Mutations in an antibody Fv modelled against a Rhizobiaceae tail assembly chaperone

The starting design was an antibody Fv lying across a tail assembly chaperone E/41/14-like protein from Rhizobiaceae, its heavy chain mainly on strands and loops and its light chain on helices. All structures and outcomes here are computed predictions, not laboratory measurements. Numbering is sequential along each chain.

Target: MTTIKLSTPVEHSGVTYSEISFDDPTVGDLAAADLVKGETHQMLAVLSSMSGVPIPALKKIKAKEFAKFSKAIDLGNEPEPTTGE

Starting Fv: VH: QVQLVQSGAEVKKPGASVKVSCKASGYTLSNHIIHWVRQAPGQRLEWMGWIQWLNGQTRYSQKFQDRVTITRDTSTTTAYMELSSLRSEDTAVYYCALTRGSLGPGRSTIWGQGTMVTVSS VL: DIVMTQSPDSLAVSLGERATINCKSSQSLLYDDDNIYYLAWYQQKPGQPPNLLIYWAVLQASGVPDRFSGSGSGTDFTLTISSLQAEDVAVYYCHQSYEEPFTFGGGTKVEIK

The two are predicted to dock like this:
Amino acid sequence: MTTIKLSTPVEHSGVTYSEISFDDPTVGDLAAADLVKGETHQMLAVLSSMSGVPIPALKKIKAKEFAKFSKAIDLGNEPEPTTGE
Amino acid sequence: QVQLVQSGAEVKKPGASVKVSCKASGYTLSNHIIHWVRQAPGQRLEWMGWIQWLNGQTRYSQKFQDRVTITRDTSTTTAYMELSSLRSEDTAVYYCALTRGSLGPGRSTIWGQGTMVTVSS
Amino acid sequence: DIVMTQSPDSLAVSLGERATINCKSSQSLLYDDDNIYYLAWYQQKPGQPPNLLIYWAVLQASGVPDRFSGSGSGTDFTLTISSLQAEDVAVYYCHQSYEEPFTFGGGTKVEIK
């Protein structure tokens, strides 16, 4: 389980998110990607299934903070390129 | 593994209050939300409100907002629902349910065993 | 409030046969552009709490047998039990978590024929 604290909390439907905890992904979480189109939206669907945090809330996270999620969360993907952030 | 264990059945008179407890065990709560839902005999489930674990923020169904109070105690990992000014139509099984991050059910949604509250004149 | 209407109210199905339960919402449950519907299906047996079967209209909850599947979009949703087992005798509820107050359908009682 990986926990990421948000420097800027986000709010959705009356719920405030100041940290997000992700379970290790299951095949069921990966199936959530089939509901959406586009690589970024597919990643959001998987992260939403792993954490329970709704996609609209994840979309409000600042892009630089969101980039930390992809690096901190092992989804079974190939190693990411180490380009400048 | 997470379990929700609720307090035992209660019998109340009209006008009294009831406070039902819901203890989470086997887990450290984080971005979890605890809902309270009731079911009168032979009726559909009816959502009453929720509490966000981390910050204690609550939302109540408009139907119950004047009579329901939802609280939590982080030291005992226990949520509470108190319903005041009880009437006979409040006779129901009261459930707590745990969702993670979301206000709706997801992969790790669990329910307590239910607490029967009987309101009789 | 979003009204959830289930049909039929009761259903008798032979062991091993398909059971189909319908749910209609009074408005779309699509929360954004991502084809995700905030619709769930629960199974409830007498004296027990609800047991989650399906979330986001189509995804199985943990530990749910493969014979349970969800489908639908917009306002029309279906729970299918592909091969009814004796332990599937229960009342089934649809539930929306799109907007407060969160609401449940009236239930469909499934029995062995």
């Amino acid at each position: 389980m990986t926990t990421i604290k948000l420097s800027t909390p986000v709010e959705h439907s009356g719920v405030t998110y100041s940290e997000i905890s992700f379970d290790d992904p299951t095949v069921g979480d990966l199936a959530a990607a089939d509901l959406v189109k586009g690589e970024t939206h597919q990643m959001l669907a998987v992260l939403s299934s792993m954490s329970g945090v709704p996609i609209p809330a994840l979309k409000k996270i600042k892009a630089k903070e969101f980039a930390k999620f992809s690096k901190a969360i092992d989804l079974g993907n190939e190693p990411e390129p180490t380009t400048g952030e | 593994q997470v379990q929700l264990v609720q307090s035992g059945a209660e019998v109340k008179k009209p006008g009294a209050s009831v406070k039902v407890s819901c203890k989470a065990s086997g887990y450290t709560l984080s971005n979890h939300i605890i809902h309270w839902v009731r079911q009168a005999p032979g009726q559909r489930l009816e959502w009453m409100g929720w509490i966000q674990w981390l910050n204690g923020q609550t939302r109540y169904s408009q139907k119950f907002q004047d009579r329901v109070t939802i609280t939590r105690d982080t030291s005992t990992t226990t949520a509470y629902m108190e319903l005041s000014s009880l009437r006979s139509e409040d006779t129901a099984v009261y459930y707590c349910a745990l969702t993670r991050g979301s206000l709706g059910p997801g992969r790790s949604t669990i329910w307590g065993q239910g607490t029967m509250v009987t309101v009789s004149s | 409030d979003i009204v959830m209407t289930q049909s039929p109210d009761s259903l008798a199905v032979s062991l091993g046969e398909r059971a189909t339960i319908n749910c209609k919402s009074s408005q779309s449950l699509l929360y954004d552009d991502d084809n995700i519907y905030y619709l769930a299906w629960y199974q409830q047996k007498p004296g027990q709490p609800p047991n989650l079967l399906i979330y986001w209209a189509v995804l199985q909850a943990s530990g749910v047998p493969d014979r349970f599947s969800g489908s639908g979009s917009g306002t029309d949703f279906t729970l299918t039990i592909s091969s009814l087992q004796a332990e599937d005798v229960a009342v089934y509820y649809c539930h929306q978590s799109y907007e407060e107050p969160f609401t449940f359908g009236g239930g469909t009682k499934v029995e062995i024929k």

The first two heavy-chain CDRs covered the target from G14 to S21, while heavy-chain R100 and R107 formed salt bridges with target D23 and D29. Light-chain I36, W56, V58 and L59 lay on a patch including target A32, L35 and S49. Each mutant was built on and compared with the best design so far, the incumbent.

The first mutant combined heavy-chain S30M + L54M + N55S with light-chain L59Y. S30 had hydrogen-bonded to target E19 and S21, L54 rested on E19, N55 grazed T16, and L59 covered A32 and L35. The modelled interface deteriorated, and the starting design stayed. Y59 added a bond to the target backbone, but M30 offered only packing and M54 drew away from E19, which may have outweighed it.

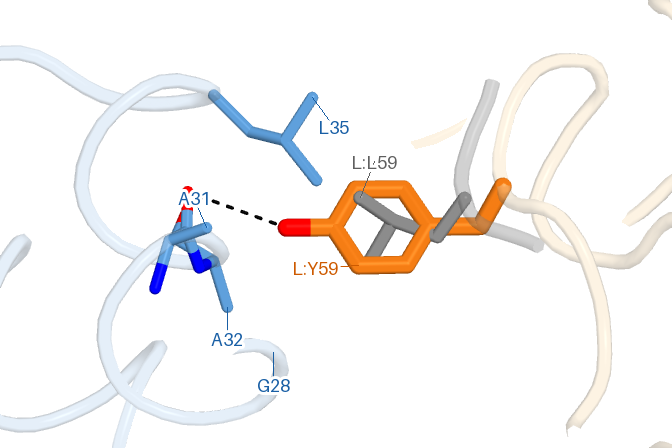
Light-chain L59Y beside target A32 and L35, with the old side chain gray, the new one orange and target residues blue. Here and below, any dashes link polar atoms that lie close in one sampled model; some don't hold up in repeat predictions, and the text doesn't count them.

Heavy-chain S102G + P105M altered CDR-H3, where S102 had a backbone hydrogen bond with target G52 and P105 had no stable contact. The modelled interaction got stronger, making this the incumbent. G102 lost the contact, but M105 reached target P54 and heavy-chain N31 gained bonds to target S21. Trading proline and serine for more flexible residues may have let the loop resettle.

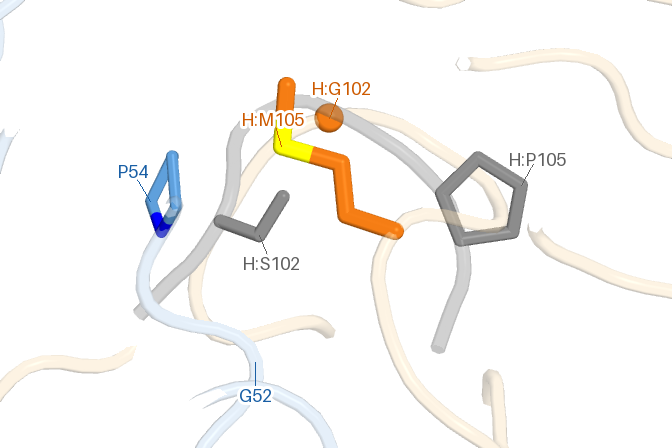
Heavy-chain S102G + P105M near target G52 and P54, with the old binder overlaid on the new pose.

Heavy-chain L54D + R107T came with light-chain Y31P, replacing contacts with target E19, with D24 and D29, and with I55 and P56, respectively. The mutant was predicted to bind more weakly and was dropped. Almost none of that contact survived, and an aspartate near E19 was probably a poor substitute for leucine packing.

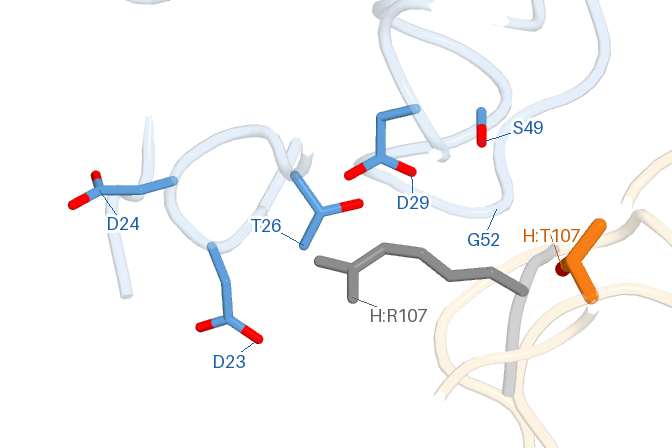
Heavy-chain R107T with target D24, D29 and G52.

Next came heavy-chain I33L + G106K with light-chain N35Y + Y38M. I33 had packed against target V15, while the others only brushed the target. The set was predicted to diminish binding and was not kept. Y35 gained a backbone bond with target L35, but L33 left V15 and heavy-chain N31 lost its bonds to target S21, both plausible costs.

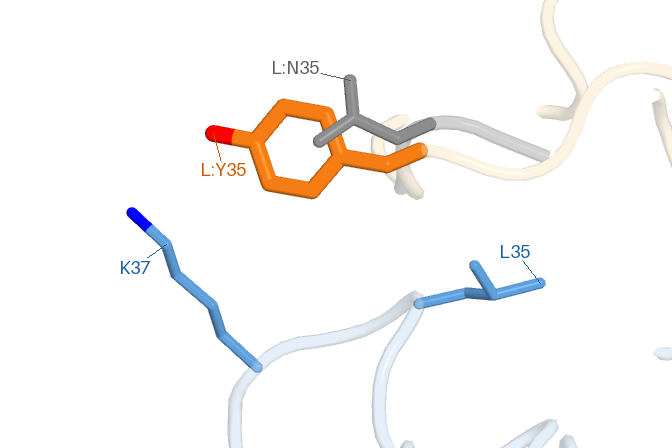
Light-chain N35Y beside target L35 and K37.

Heavy-chain R100M was paired with light-chain Y31F + Y38Q. R100 had bridged to target D23 and touched S21, S51 and G52; Y31 lay on target I55 and P56, which Y38 skimmed. The mutations were predicted to be tolerated, leaving the incumbent in place. F31 and Q38 lost contact, while M100 spread over target M1, S21, F22, D23 and S51, perhaps replacing the salt bridge with packing.

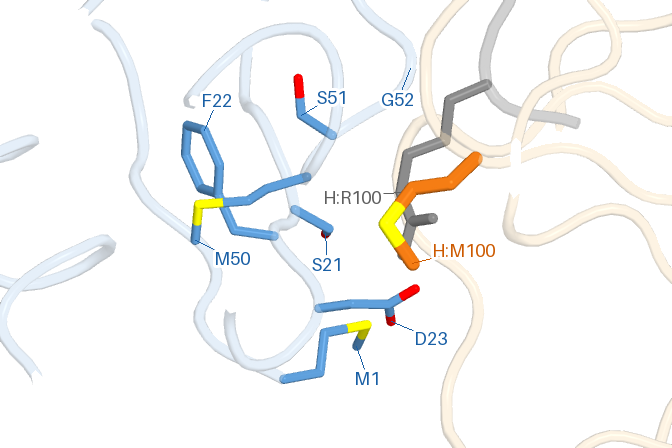
Heavy-chain R100M among target M1, S21, F22, D23 and S51.

Heavy-chain L54I with light-chain V58T + E100Y changed residues that had packed on target E19, packed on L35 and grazed S13, respectively. The modelled interface was essentially unchanged, and the incumbent remained. I54 preserved its packing, and Y100's new hydrogen bond to the target S13 backbone may have offset the looser fit of polar T58.

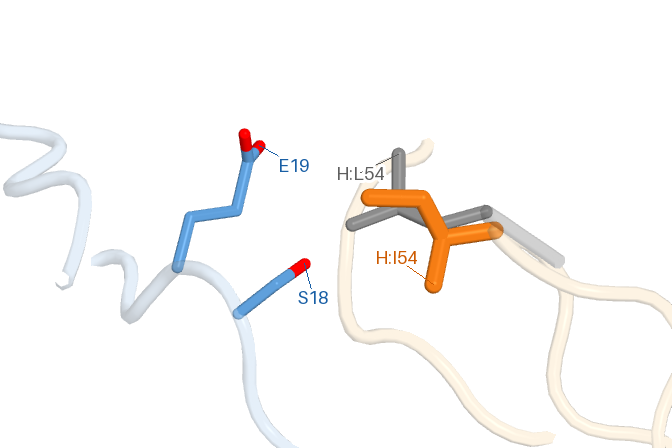
Heavy-chain L54I next to target S18 and E19.

Heavy-chain I33F was joined by light-chain D34E + Y38G. I33 had touched target V15, D34 lay against V36 and hydrogen-bonded to H41, and Y38 was peripheral. Predicted binding held level, so nothing was carried forward. F33 still covered V15 and E34 kept its packing without the hydrogen bond, suggesting that neither that bond nor the Y38 ring was essential.

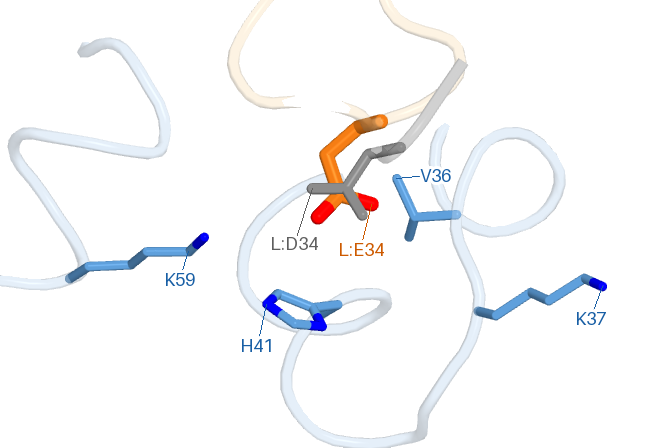
Light-chain D34E near target V36 and H41.

In heavy-chain N31F + I33V + M105L with light-chain D34Y, the original residues had contacted target E19 to S21, V15, P54, and V36 and H41, respectively. The modelled interface deteriorated sharply, and the mutant was discarded. F31 shifted toward target Y17 without bonding to S21, while V33 and L105 lost contact. Y34's wider reach apparently could not compensate.

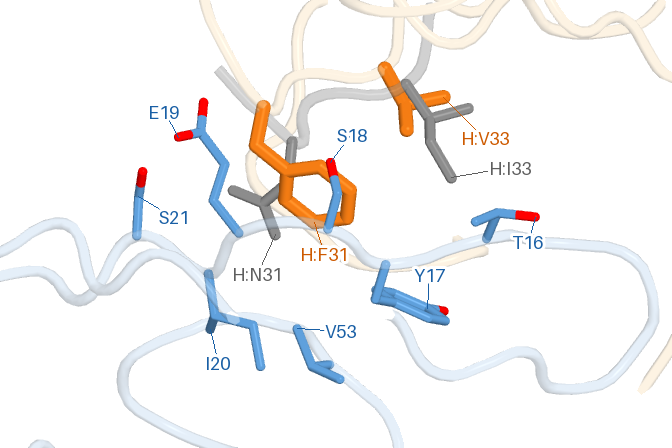
Heavy-chain N31F + I33V along target T16 to S21.

Heavy-chain R100H + G101R + G106Y replaced the arginine paired with target D23 and two glycines skimming G52. This mutant was predicted to bind far more weakly and was set aside. The salt bridge vanished, although R101 bonded to target Y17 and Y106 to D23. Bulky residues at the glycine positions may have strained the loop.

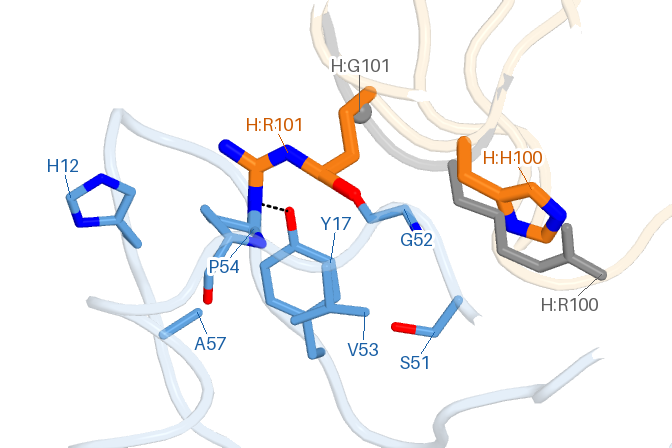
Heavy-chain R100H + G101R near target Y17, S51, G52 and P54.

Heavy-chain N31P with light-chain D34S removed side chains hydrogen-bonded to target S21 and H41, respectively. The pair was predicted to be neutral and did not displace the incumbent. Both new residues made only glancing contact, but light-chain Y31 took over bonding to target H41 and light-chain N35 bonded to the target L35 backbone, possibly balancing the losses.

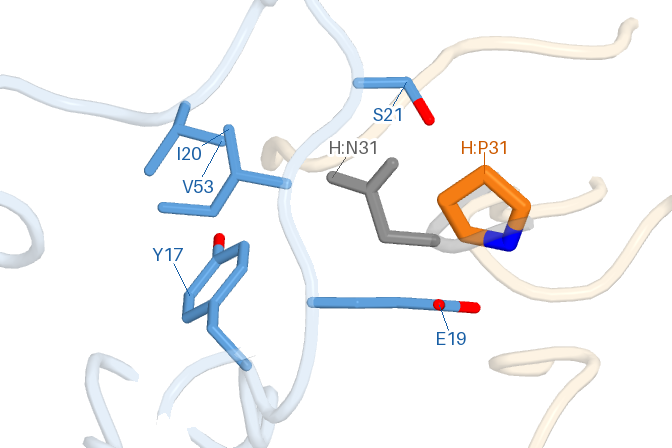
Heavy-chain N31P beside target E19 and S21.

Light-chain Y31R + D34F + V58N altered contacts with target I55 and P56, V36 and H41, and L35, respectively. The modelled interaction got weaker, so the incumbent stood. F34 packed broadly, but R31 and N58 hardly reached the target, and these polar replacements probably suited their hydrophobic partners poorly.

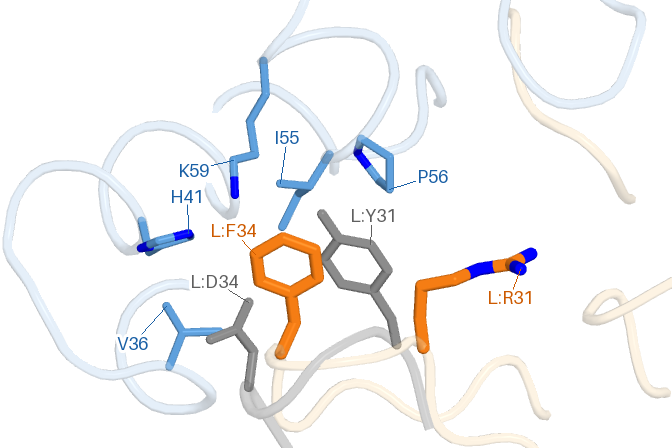
Light-chain D34F + Y31R near target H41, I55, P56 and K59.

Heavy-chain Q52F accompanied light-chain F102Y. Q52 had hydrogen-bonded to the backbone of target G14 and T16 and touched V15; F102 made no lasting contact. The pair was predicted to be damaging and was dropped. F52 packed on target V15 and Y17 while Y102 stayed clear, so the likelier cause was phenylalanine's inability to make those hydrogen bonds.

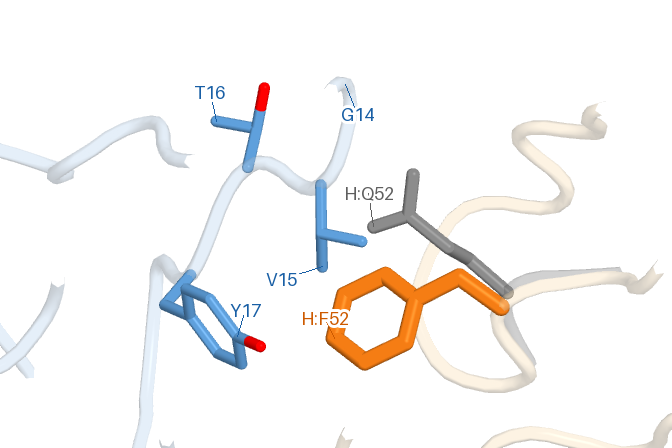
Heavy-chain Q52F against target G14 to Y17.

Heavy-chain N31W + R107N was combined with light-chain Y31A + Y38M. N31 had bonded to target S21 and R107 to D24 and D29, while the tyrosines lay by I55 and P56. The modelled interface deteriorated, and the incumbent was retained. W31 settled on target Y17 and E19, N107 bonded to T26, and A31 and M38 lost contact. With so many losses, no single cause stood out.

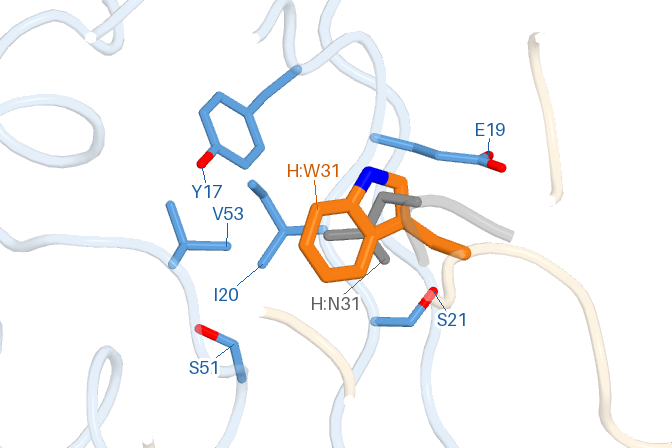
Heavy-chain N31W near target Y17, E19 and S21.

Heavy-chain S30Q + N55W + R100L came with light-chain Y55W. S30 had bonded to target E19, N55 brushed T16, R100 paired with D23, and Y55 bonded to S49. These mutations were predicted to diminish binding greatly and were abandoned. Q30 moved to target M1 and T3, and light-chain W55 lost the S49 bond. L100 touched only target S51, apparently lacking the reach of arginine or methionine.

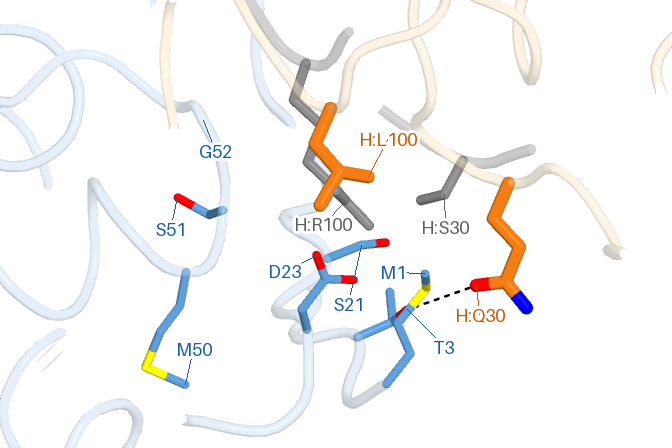
Heavy-chain R100L + S30Q with target M1, T3, D23 and S51.

Heavy-chain R100Y with light-chain Y31R + D34G + W56D changed residues contacting target D23, P56, H41, and A32, A45, S48 and S49, respectively. The modelled interaction got much weaker, and the incumbent stayed. No reliable pose emerged, so new contacts could not be assigned. Putting a charge in place of the broadly packed tryptophan may have contributed.

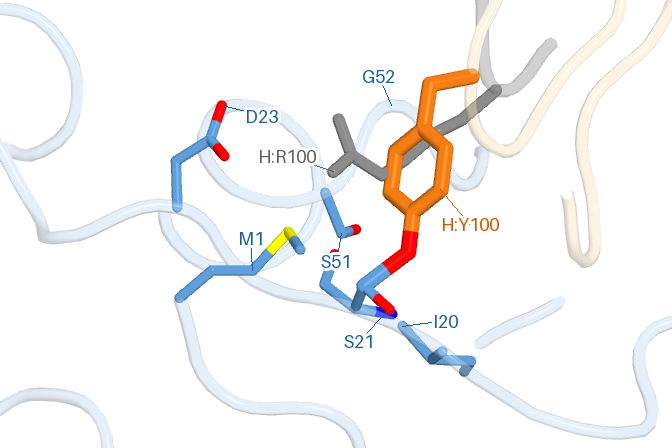
Heavy-chain R100Y with target S21, D23, S51 and G52.

Heavy-chain S30D + N31P + L103P was joined by light-chain D34S. S30, N31 and D34 had bonded to target E19, S21 and H41, respectively, and L103 had no stable contact. The mutant was predicted to bind more tightly and became the incumbent. P31 packed on target S21 and P103 grazed V15 and Y17, while D30 sat near the like-charged E19. Contacts explained the gain poorly. Since N31P + D34S had been neutral, S30D or L103P was probably involved, perhaps through proline stiffening CDR-H3.

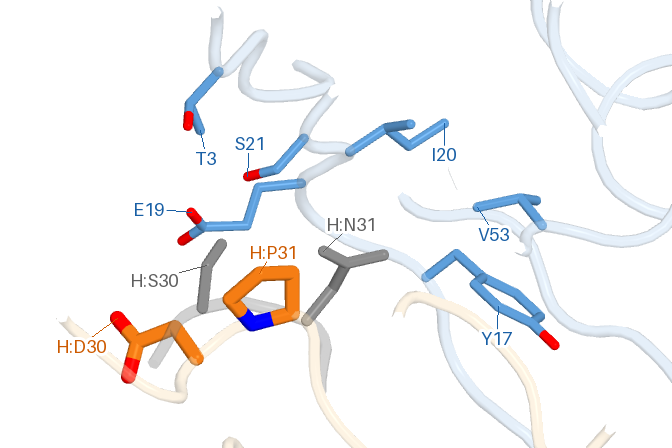
Heavy-chain N31P + S30D beside target E19 and S21.

Heavy-chain M105N + R107K + S108F again altered CDR-H3. M105 had by then lost its contact, R107 paired with target D29, and S108 bonded to D23. The set was predicted to be advantageous and was adopted. N105 and K107 hydrogen-bonded to the backbone of target G52 and S49, respectively, while F108 made no stable contact. These backbone bonds may have outweighed the lost salt bridge.

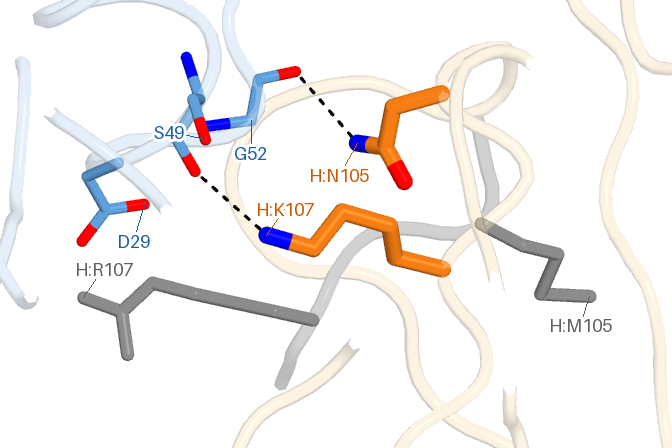
Heavy-chain R107K + M105N near target D29, S49 and G52, with the old binder overlaid on the new pose.

This mutant was the best overall, with a confidently modelled interface and far stronger predicted binding than the start. It carried heavy-chain S30D + N31P + S102G + L103P + P105N + R107K + S108F and light-chain D34S.

Final Fv: VH: QVQLVQSGAEVKKPGASVKVSCKASGYTLDPHIIHWVRQAPGQRLEWMGWIQWLNGQTRYSQKFQDRVTITRDTSTTTAYMELSSLRSEDTAVYYCALTRGGPGNGKFTIWGQGTMVTVSS VL: DIVMTQSPDSLAVSLGERATINCKSSQSLLYDDSNIYYLAWYQQKPGQPPNLLIYWAVLQASGVPDRFSGSGSGTDFTLTISSLQAEDVAVYYCHQSYEEPFTFGGGTKVEIK

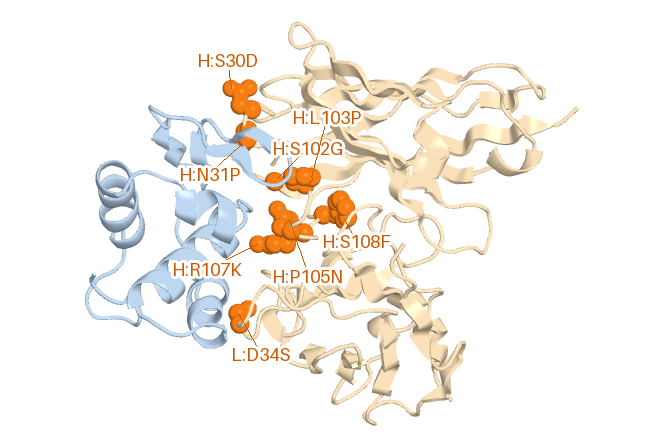
The final complex, with the target pale blue, the binder pale orange and side chains differing from the start as orange spheres.

The predictions favored hydrogen bonds to the target's backbone: heavy-chain Q52, Q57 and R59 along target S13 to T16, and heavy-chain G102, N105 and K107 at target G52 and S49. Heavy-chain position 100 suited a long, flexible side chain, either arginine paired with target D23 or methionine, and position 54 suited leucine or isoleucine against target E19. The hydrophobic patches around target L35 and P56 favored the nonpolar and aromatic light-chain residues Y31, I36, W56, V58 and L59, with Y55 bonding to target S49.

Although mutations were always tested in groups, the predictions argued against aromatics at heavy-chain 31 and 52 or light-chain 34, bulk at heavy-chain 101 and 106, and rings or leucine at heavy-chain 100. Charges at light-chain 31 and 56 likewise appeared only in mutants predicted to bind more weakly.